A tryptophan set in a helix was the most distinctive residue of this site on a GNAT family acetyltransferase from Lachnospiraceae. The binder was an antibody Fv, its heavy (HC) and light (LC) chains each numbered sequentially. All structures and effects on binding described here were computed, not measured.

Target sequence: MITDHNLPLNYIKKENLTGSYQGMRFMFTKEEEGLLVYIWPEPYCFEKTEDAKKTAKLFDFSEEGKLAAIDWMNEQYQARKSEWQSAVDY

Starting design: VH: EVQLVESGGGLVQPGGSLRLSCAASGFTLSDYQIHWVRQAPGKGLEWVAKISVYESKTYYADSVKGRFTISADTSKNTAYLQMNSLRAEDTAVYYCSRGDEFNDASGMDYWGQGTLVTVSS VL: DIQMTQSPSSLSASVGDRVTITCRASQDVQIFLAWYQQKPGKAPKLLIYSNKALQSGVPSRFSGSRSGTDFTLTISSLQPEDFATYYCQQSGSLKSVTFGQGTKVEIK

A model of the two together, with the target as the first chain:
Amino acid sequence: MITDHNLPLNYIKKENLTGSYQGMRFMFTKEEEGLLVYIWPEPYCFEKTEDAKKTAKLFDFSEEGKLAAIDWMNEQYQARKSEWQSAVDY
Amino acid sequence: EVQLVESGGGLVQPGGSLRLSCAASGFTLSDYQIHWVRQAPGKGLEWVAKISVYESKTYYADSVKGRFTISADTSKNTAYLQMNSLRAEDTAVYYCSRGDEFNDASGMDYWGQGTLVTVSS
Amino acid sequence: DIQMTQSPSSLSASVGDRVTITCRASQDVQIFLAWYQQKPGKAPKLLIYSNKALQSGVPSRFSGSRSGTDFTLTISSLQPEDFATYYCQQSGSLKSVTFGQGTKVEIK
Repeated sequence: MITDHNLPLNYIKKENLTGSYQGMRFMFTKEEEGLLVYIWPEPYCFEKTEDAKKTAKLFDFSEEGKLAAIDWMNEQYQARKSEWQSAVDY
Repeated sequence: EVQLVESGGGLVQPGGSLRLSCAASGFTLSDYQIHWVRQAPGKGLEWVAKISVYESKTYYADSVKGRFTISADTSKNTAYLQMNSLRAEDTAVYYCSRGDEFNDASGMDYWGQGTLVTVSS
Repeated sequence: DIQMTQSPSSLSASVGDRVTITCRASQDVQIFLAWYQQKPGKAPKLLIYSNKALQSGVPSRFSGSRSGTDFTLTISSLQPEDFATYYCQQSGSLKSVTFGQGTKVEIK
């Protein structure tokens, strides 16, 4: 389960924040005063992953938006679990 | 079977009001965003508004802000576009379409057949 | 607002031709670019989403590509059913969605 530990908005204002959770890679980025979050399957970094493999959603750039993004990421992890597991097992 | 059916179009005079309906079947509104997109005769597509029922958020094109209101009734699986202060330039076929609530990159995969709104004196 | 400049506005082609349509965004739209086909009197049909992903049921002769803020729809071998108007669409902004002005593909 992904939590808000070590996901500070002050960092995301300045830098993209990337990570992974059990075969699902993710990136937080600030766009047009919004929080843009990407998820994609391993093994490649964002730049080497085809856009067709990426899922993305826009949230408010606020603590409430960040919590909504984390909820969305956890929901997407569970709903598409076989997809993330297949990426790990390749 | 996924379907979207628009209704409520017609002839209305400038300054008038009209409410369009978008009846959805084959899917649950809270899993999708609903868009209104219009097309003036002989012209291209123009995005009008969207609603995310799941997030309780609405967004509007600048050309319709303050005049149009998008809403949804989940008990009827239906979205609405309330159009007030109508102008001749609002004359168009109005489509409703859906996009995946959980992937903003998914595009609009299903569209209704459209309903014609004519604003003239 | 992100402006989408689509070119050409129209083109004439024959069955079997390779057809290329371009769309330029006024700023980066990330992965939020889609292409639609519309025939007269019909609703638009989604062809490509997420820059390059082919929608289910769309023939493989359709493809999308990206170079920076320039996006291209290619039809590798035009078929009779492909004579239509094509639109690009961006959703890379929280507040708005924008379509290009359309490209009409006509029989030569």

In the starting model, HC Phe102 rested on that tryptophan, Trp72, while HC residues 101, 103 and 104 followed the target strand from Thr55 to Leu58. The LC covered target Leu36, Tyr38 and the helical Asp51. Below, residues marked HC or LC are the binder's; unmarked contact partners are the target's.

The first variant, LC Asn51Thr, was best thought of as a large downgrade to predicted binding. The asparagine had hydrogen-bonded to Asp51, whereas threonine made no steady contact. LC Ser50 also lost its bond to the Asp51 backbone, and LC Ile31 left Ala56. The shorter, branched side chain probably could not reach the carboxylate.

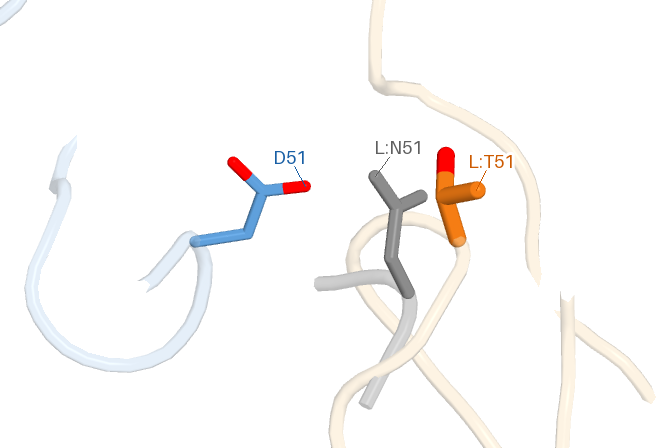
LC Asn51Thr beside target Asp51, with the old side chain in gray, the new one in orange and the target in blue. Dashes in these pictures mark polar contacts in a single prediction; the text counts only contacts that most of the models share.

In this binder, HC Asp31Asn + LC Gln30His + LC Ala53Asn left computed binding about the same. LC His30 preserved the glutamine's packing on Leu36 and added packing and a hydrogen bond with Glu31. LC Asn53 lay on Ala52 as alanine had, and HC position 31 still had no steady partner. LC Ser50 lost its bond to the Asp51 backbone, possibly offsetting any gain. The starting design remained the current lead.

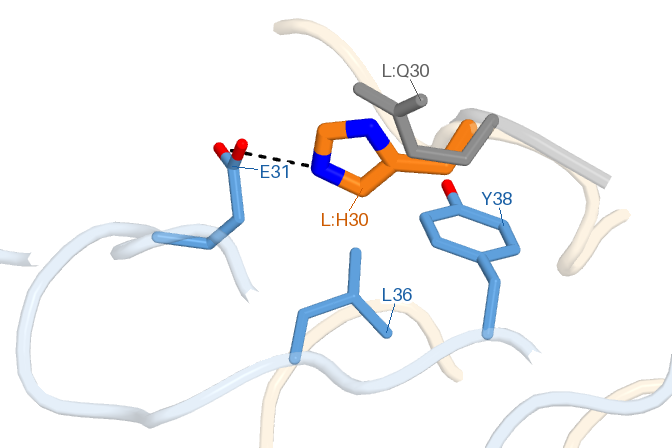
LC Gln30His with target Glu31, Leu36 and Tyr38.

LC Ser93Gly could be called a winner for predicted binding, and it became the current lead. Serine had only grazed Leu58, and glycine made no steady contact. LC Asn51 gained packing on Asp51, while HC Tyr54 lost its hydrogen bond to Glu75 and LC Ile31 left Ala56. These shifts did not clearly explain the gain; glycine may have eased the conformation of the loop.

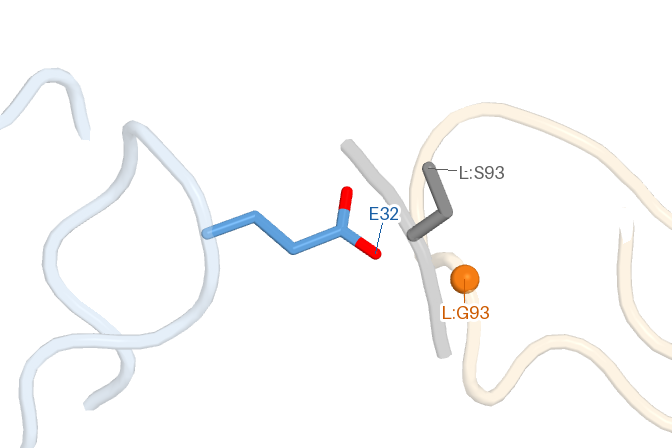
LC Ser93Gly near target Glu32.

HC Glu101Asp + LC Asn51His + LC Leu94Tyr amounted to a steep downgrade in modelled binding. HC Asp101 kept the backbone bond and salt bridge to Lys57, and LC His51 still engaged Asp51. At LC position 94, leucine's packing on Glu31, Leu36 and Leu58 gave way to packing on Glu33 and Gly34, a backbone bond to Glu32 and a hydrogen bond to Asp60. LC Gln27 gained a bond to Glu32, but LC Ile31 left Lys54 and the framework residue LC Arg66 lost its salt bridge to Asp51. No single substitution could be blamed.

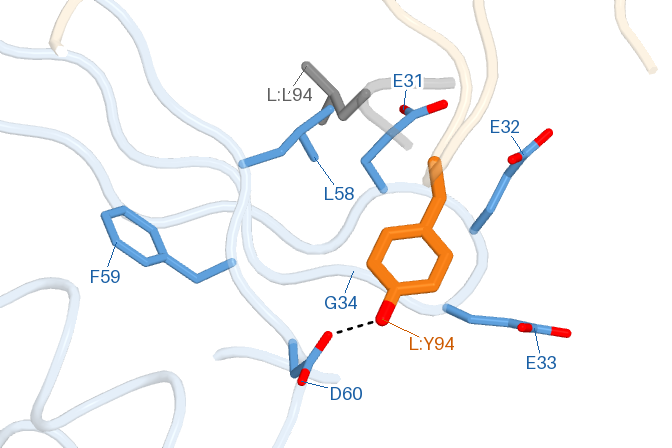
LC Leu94Tyr with target Glu31 to Gly34 and Leu58 to Asp60, the old binder overlaid on the new pose.

LC Ile31Arg sharply reduced predicted binding. Isoleucine had nestled against Tyr38, Asp51 and Lys54; arginine merely brushed Tyr38 and formed no salt bridge with the nearby aspartate. LC Phe32 moved from Leu36 to Tyr38, LC Gln30 lost a hydrogen bond to Glu31, and LC Leu94 left Leu58. A long, charged side chain apparently fitted poorly where a compact, nonpolar one had sat.

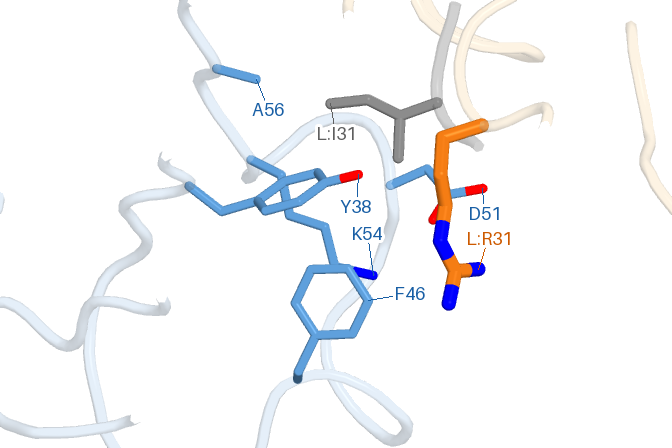
LC Ile31Arg among target Tyr38, Phe46, Asp51, Lys54 and Ala56.

LC Gly92Arg was a winner for computed binding and was carried forward. Where glycine had made no steady contact, arginine formed a salt bridge with Glu31. The charge pair seemingly outweighed the loss of hydrogen bonds from LC Gln30 to Glu31 and from LC Ser50 to the Asp51 backbone.

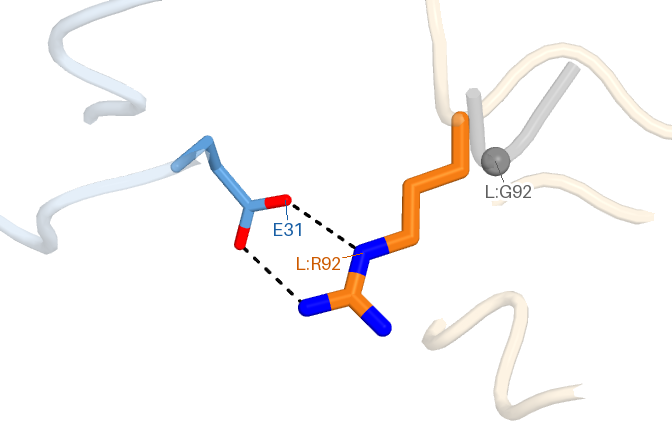
LC Gly92Arg with target Glu31.

HC Tyr54Arg + LC Ser91Gly + LC Leu94Gly was an upgrade to predicted binding and became the current lead. HC position 54 only skimmed Glu75 before and after, and LC position 91 had no steady contact either way. LC Gly94 gave up most of the leucine's contact with Leu58, but LC Lys95 settled there instead, and LC Gln30 regained its bond to Glu31. A more flexible loop may have allowed this, although no substitution was tested alone.

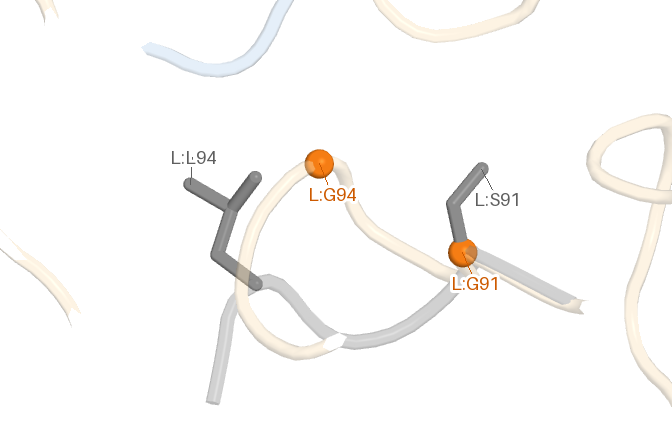
LC Leu94Gly and LC Ser91Gly, with the old binder overlaid on the new pose and no target residue close enough to draw.

In this binder, HC Glu55Asp did not appreciably alter modelled binding, and it was not adopted. Both acids formed a salt bridge with Lys57, whose flexible side chain presumably accommodated the shorter partner.

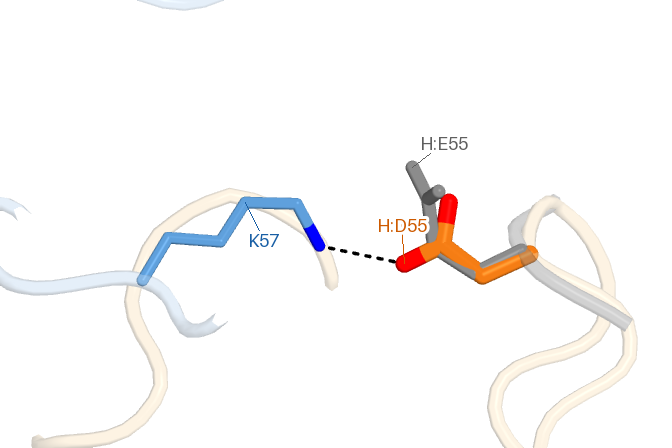
HC Glu55Asp with target Lys57.

HC Asp104Asn + LC Arg92Asn + LC Gly94Asp was a heavy loser for predicted binding. HC Asn104 reproduced the aspartate's contacts from Ala56 to Leu58, though without its charge, and LC Asp94 touched Leu58 as faintly as glycine had. LC Asn92 lost the salt bridge to Glu31, LC Lys95 left Leu58, and LC Phe32 gained Tyr38. The broken charge pair was a plausible contributor, but the combination did not isolate it.

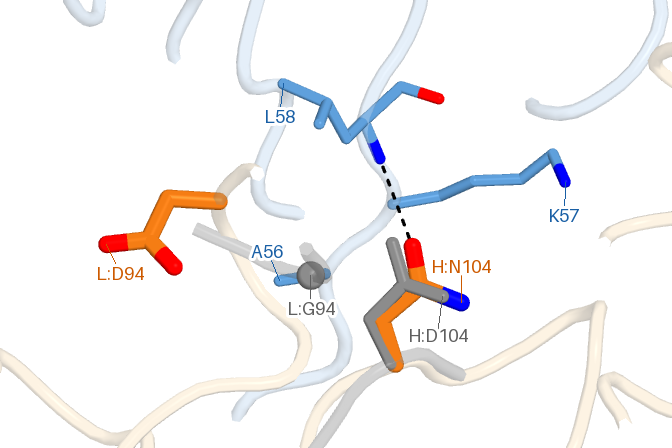
HC Asp104Asn and LC Gly94Asp with target Ala56, Lys57 and Leu58.

HC Asp104Leu counted as a downgrade to computed binding. The main-chain bond to Ala56 survived, but packing on Lys57 and the hydrogen bond to the Leu58 backbone disappeared, as did the contact of LC Lys95 with Leu58. A bond from LC Ser50 to the Asp51 backbone and packing of LC Arg92 on Glu31 did not compensate. The exposed strand backbone seemed to need a polar partner, which a leucine side chain cannot be.

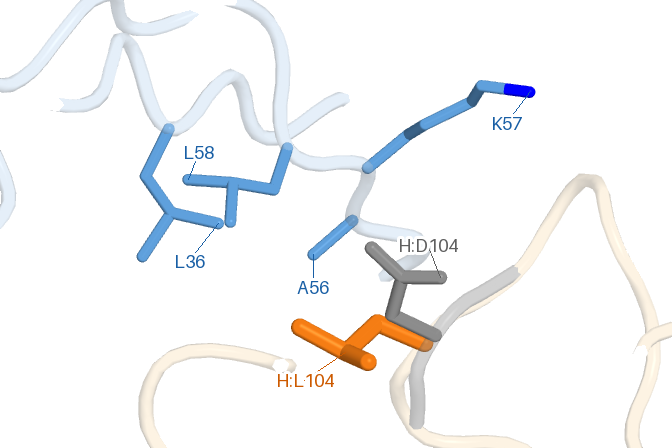
HC Asp104Leu with target Leu36, Ala56, Lys57 and Leu58.

LC Gln30Tyr reduced predicted binding. In the current lead, glutamine hydrogen-bonded to Glu31 and Tyr38, whereas tyrosine made only glancing contact with Tyr38. Since the earlier histidine had also bonded to Glu31, tyrosine was probably too long and rigid to place its polar group usefully.

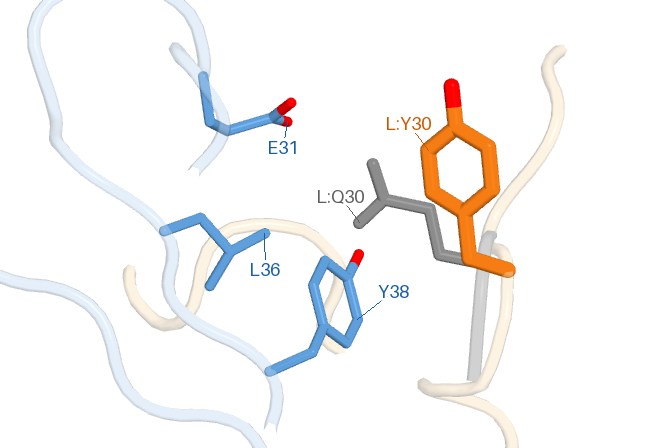
LC Gln30Tyr with target Glu31, Leu36 and Tyr38.

LC Arg92Ser was a loser for modelled binding. The salt bridge to Glu31 dwindled to a faint touch, with no other contact changing. This pointed to the reach and charge of arginine as the useful features.

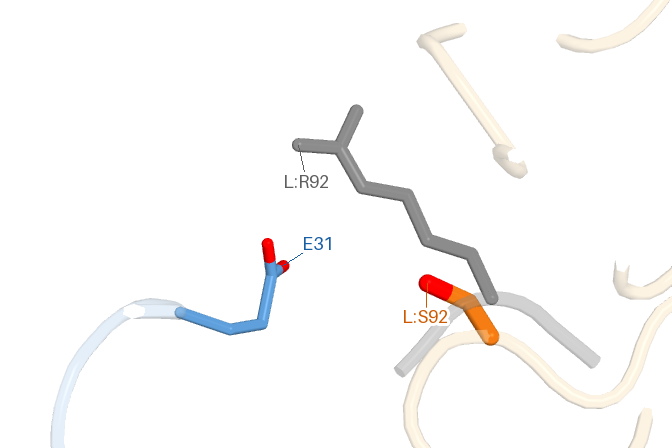
LC Arg92Ser with target Glu31.

LC Ile31Val + LC Ala53Val + LC Arg92Val was a major downgrade to predicted binding. LC Val31 held Asp51 and Lys54 but lost Tyr38, which LC Phe32 picked up. LC Val53 still lay on Ala52, and LC Val92 offered Glu31 packing in place of a salt bridge. LC Gln30 also lost its bond to Glu31, and LC Asn51 its packing on Asp51. The shortened side chains may have shared responsibility.

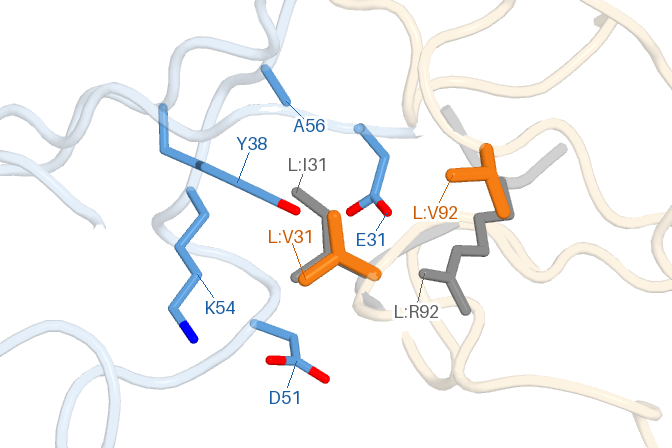
LC Ile31Val and LC Arg92Val with target Glu31, Tyr38, Asp51, Lys54 and Ala56.

With HC Phe102His, computed binding hardly changed, and phenylalanine was retained. Either residue packed on Trp72 and hydrogen-bonded to it through the binder's backbone, suggesting that a smaller, more polar ring sufficed.

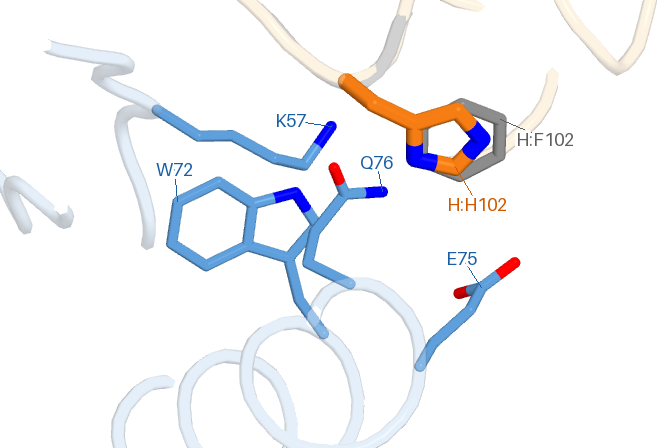
HC Phe102His with target Lys57, Trp72, Glu75 and Gln76.

LC Arg92Gly could be called a loser for predicted binding. The reversion removed the salt bridge to Glu31, and LC Lys95 slipped off Leu58. Arginine thus appeared to matter even after the surrounding loop had changed.

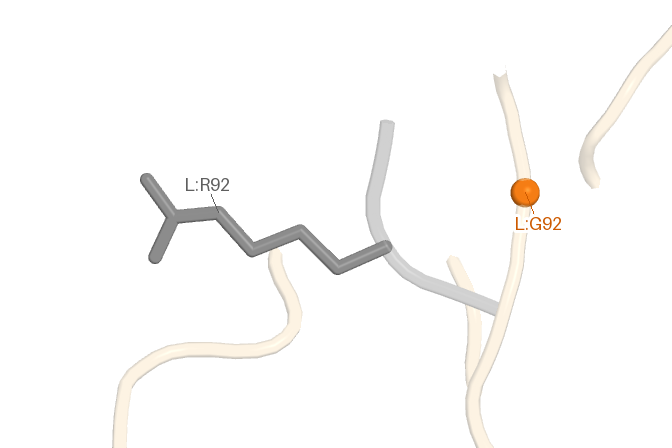
LC Arg92Gly, with the old binder overlaid on the new pose and no target residue close enough to draw.

HC Lys57Arg was a neutral substitution for modelled binding, and the current lead stood. Both bases formed a salt bridge with Asp60, so the charge seemed more important than the group carrying it.

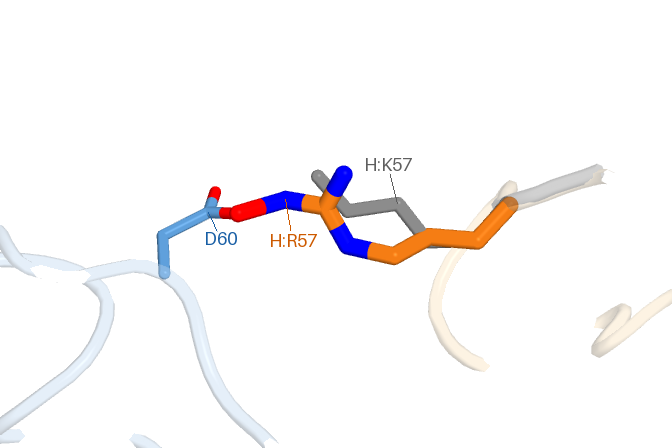
HC Lys57Arg with target Asp60.

The best design overall carried HC Tyr54Arg + LC Ser91Gly + LC Gly92Arg + LC Ser93Gly + LC Leu94Gly. Its predicted binding was far better than that of the start, and its interface was modelled with confidence.

Final design: VH: EVQLVESGGGLVQPGGSLRLSCAASGFTLSDYQIHWVRQAPGKGLEWVAKISVRESKTYYADSVKGRFTISADTSKNTAYLQMNSLRAEDTAVYYCSRGDEFNDASGMDYWGQGTLVTVSS VL: DIQMTQSPSSLSASVGDRVTITCRASQDVQIFLAWYQQKPGKAPKLLIYSNKALQSGVPSRFSGSRSGTDFTLTISSLQPEDFATYYCQQGRGGKSVTFGQGTKVEIK

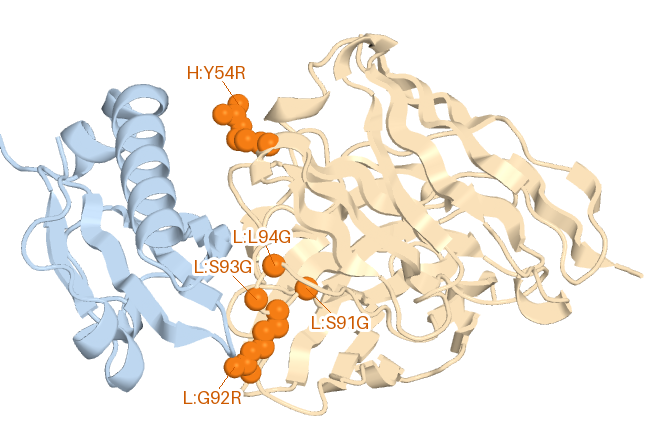
The whole final complex, with the target in pale blue, the binder in pale orange and side chains that differ from the start as orange spheres.

The predictions favored a binder that followed the target's Thr55 to Leu58 strand with HC Glu101, Asn103 and Asp104, the last supplying a polar side chain to the backbone, and that set a ring on Trp72 from HC position 102. They favored complementary charges: acids at HC positions 55 and 101 for Lys57, a base at HC position 57 for Asp60, and arginine at LC position 92 for Glu31, within a glycine-rich loop that let LC Lys95 rest on Leu58. Asp51 was well served by LC Asn51 and Arg66, and the surface around Leu36 and Tyr38 by the hydrogen-bonding LC Gln30 and the nonpolar LC Ile31 and Phe32. The predictions argued against threonine at LC position 51, arginine at LC position 31, tyrosine at LC position 30, leucine at HC position 104, and small, uncharged residues at LC position 92.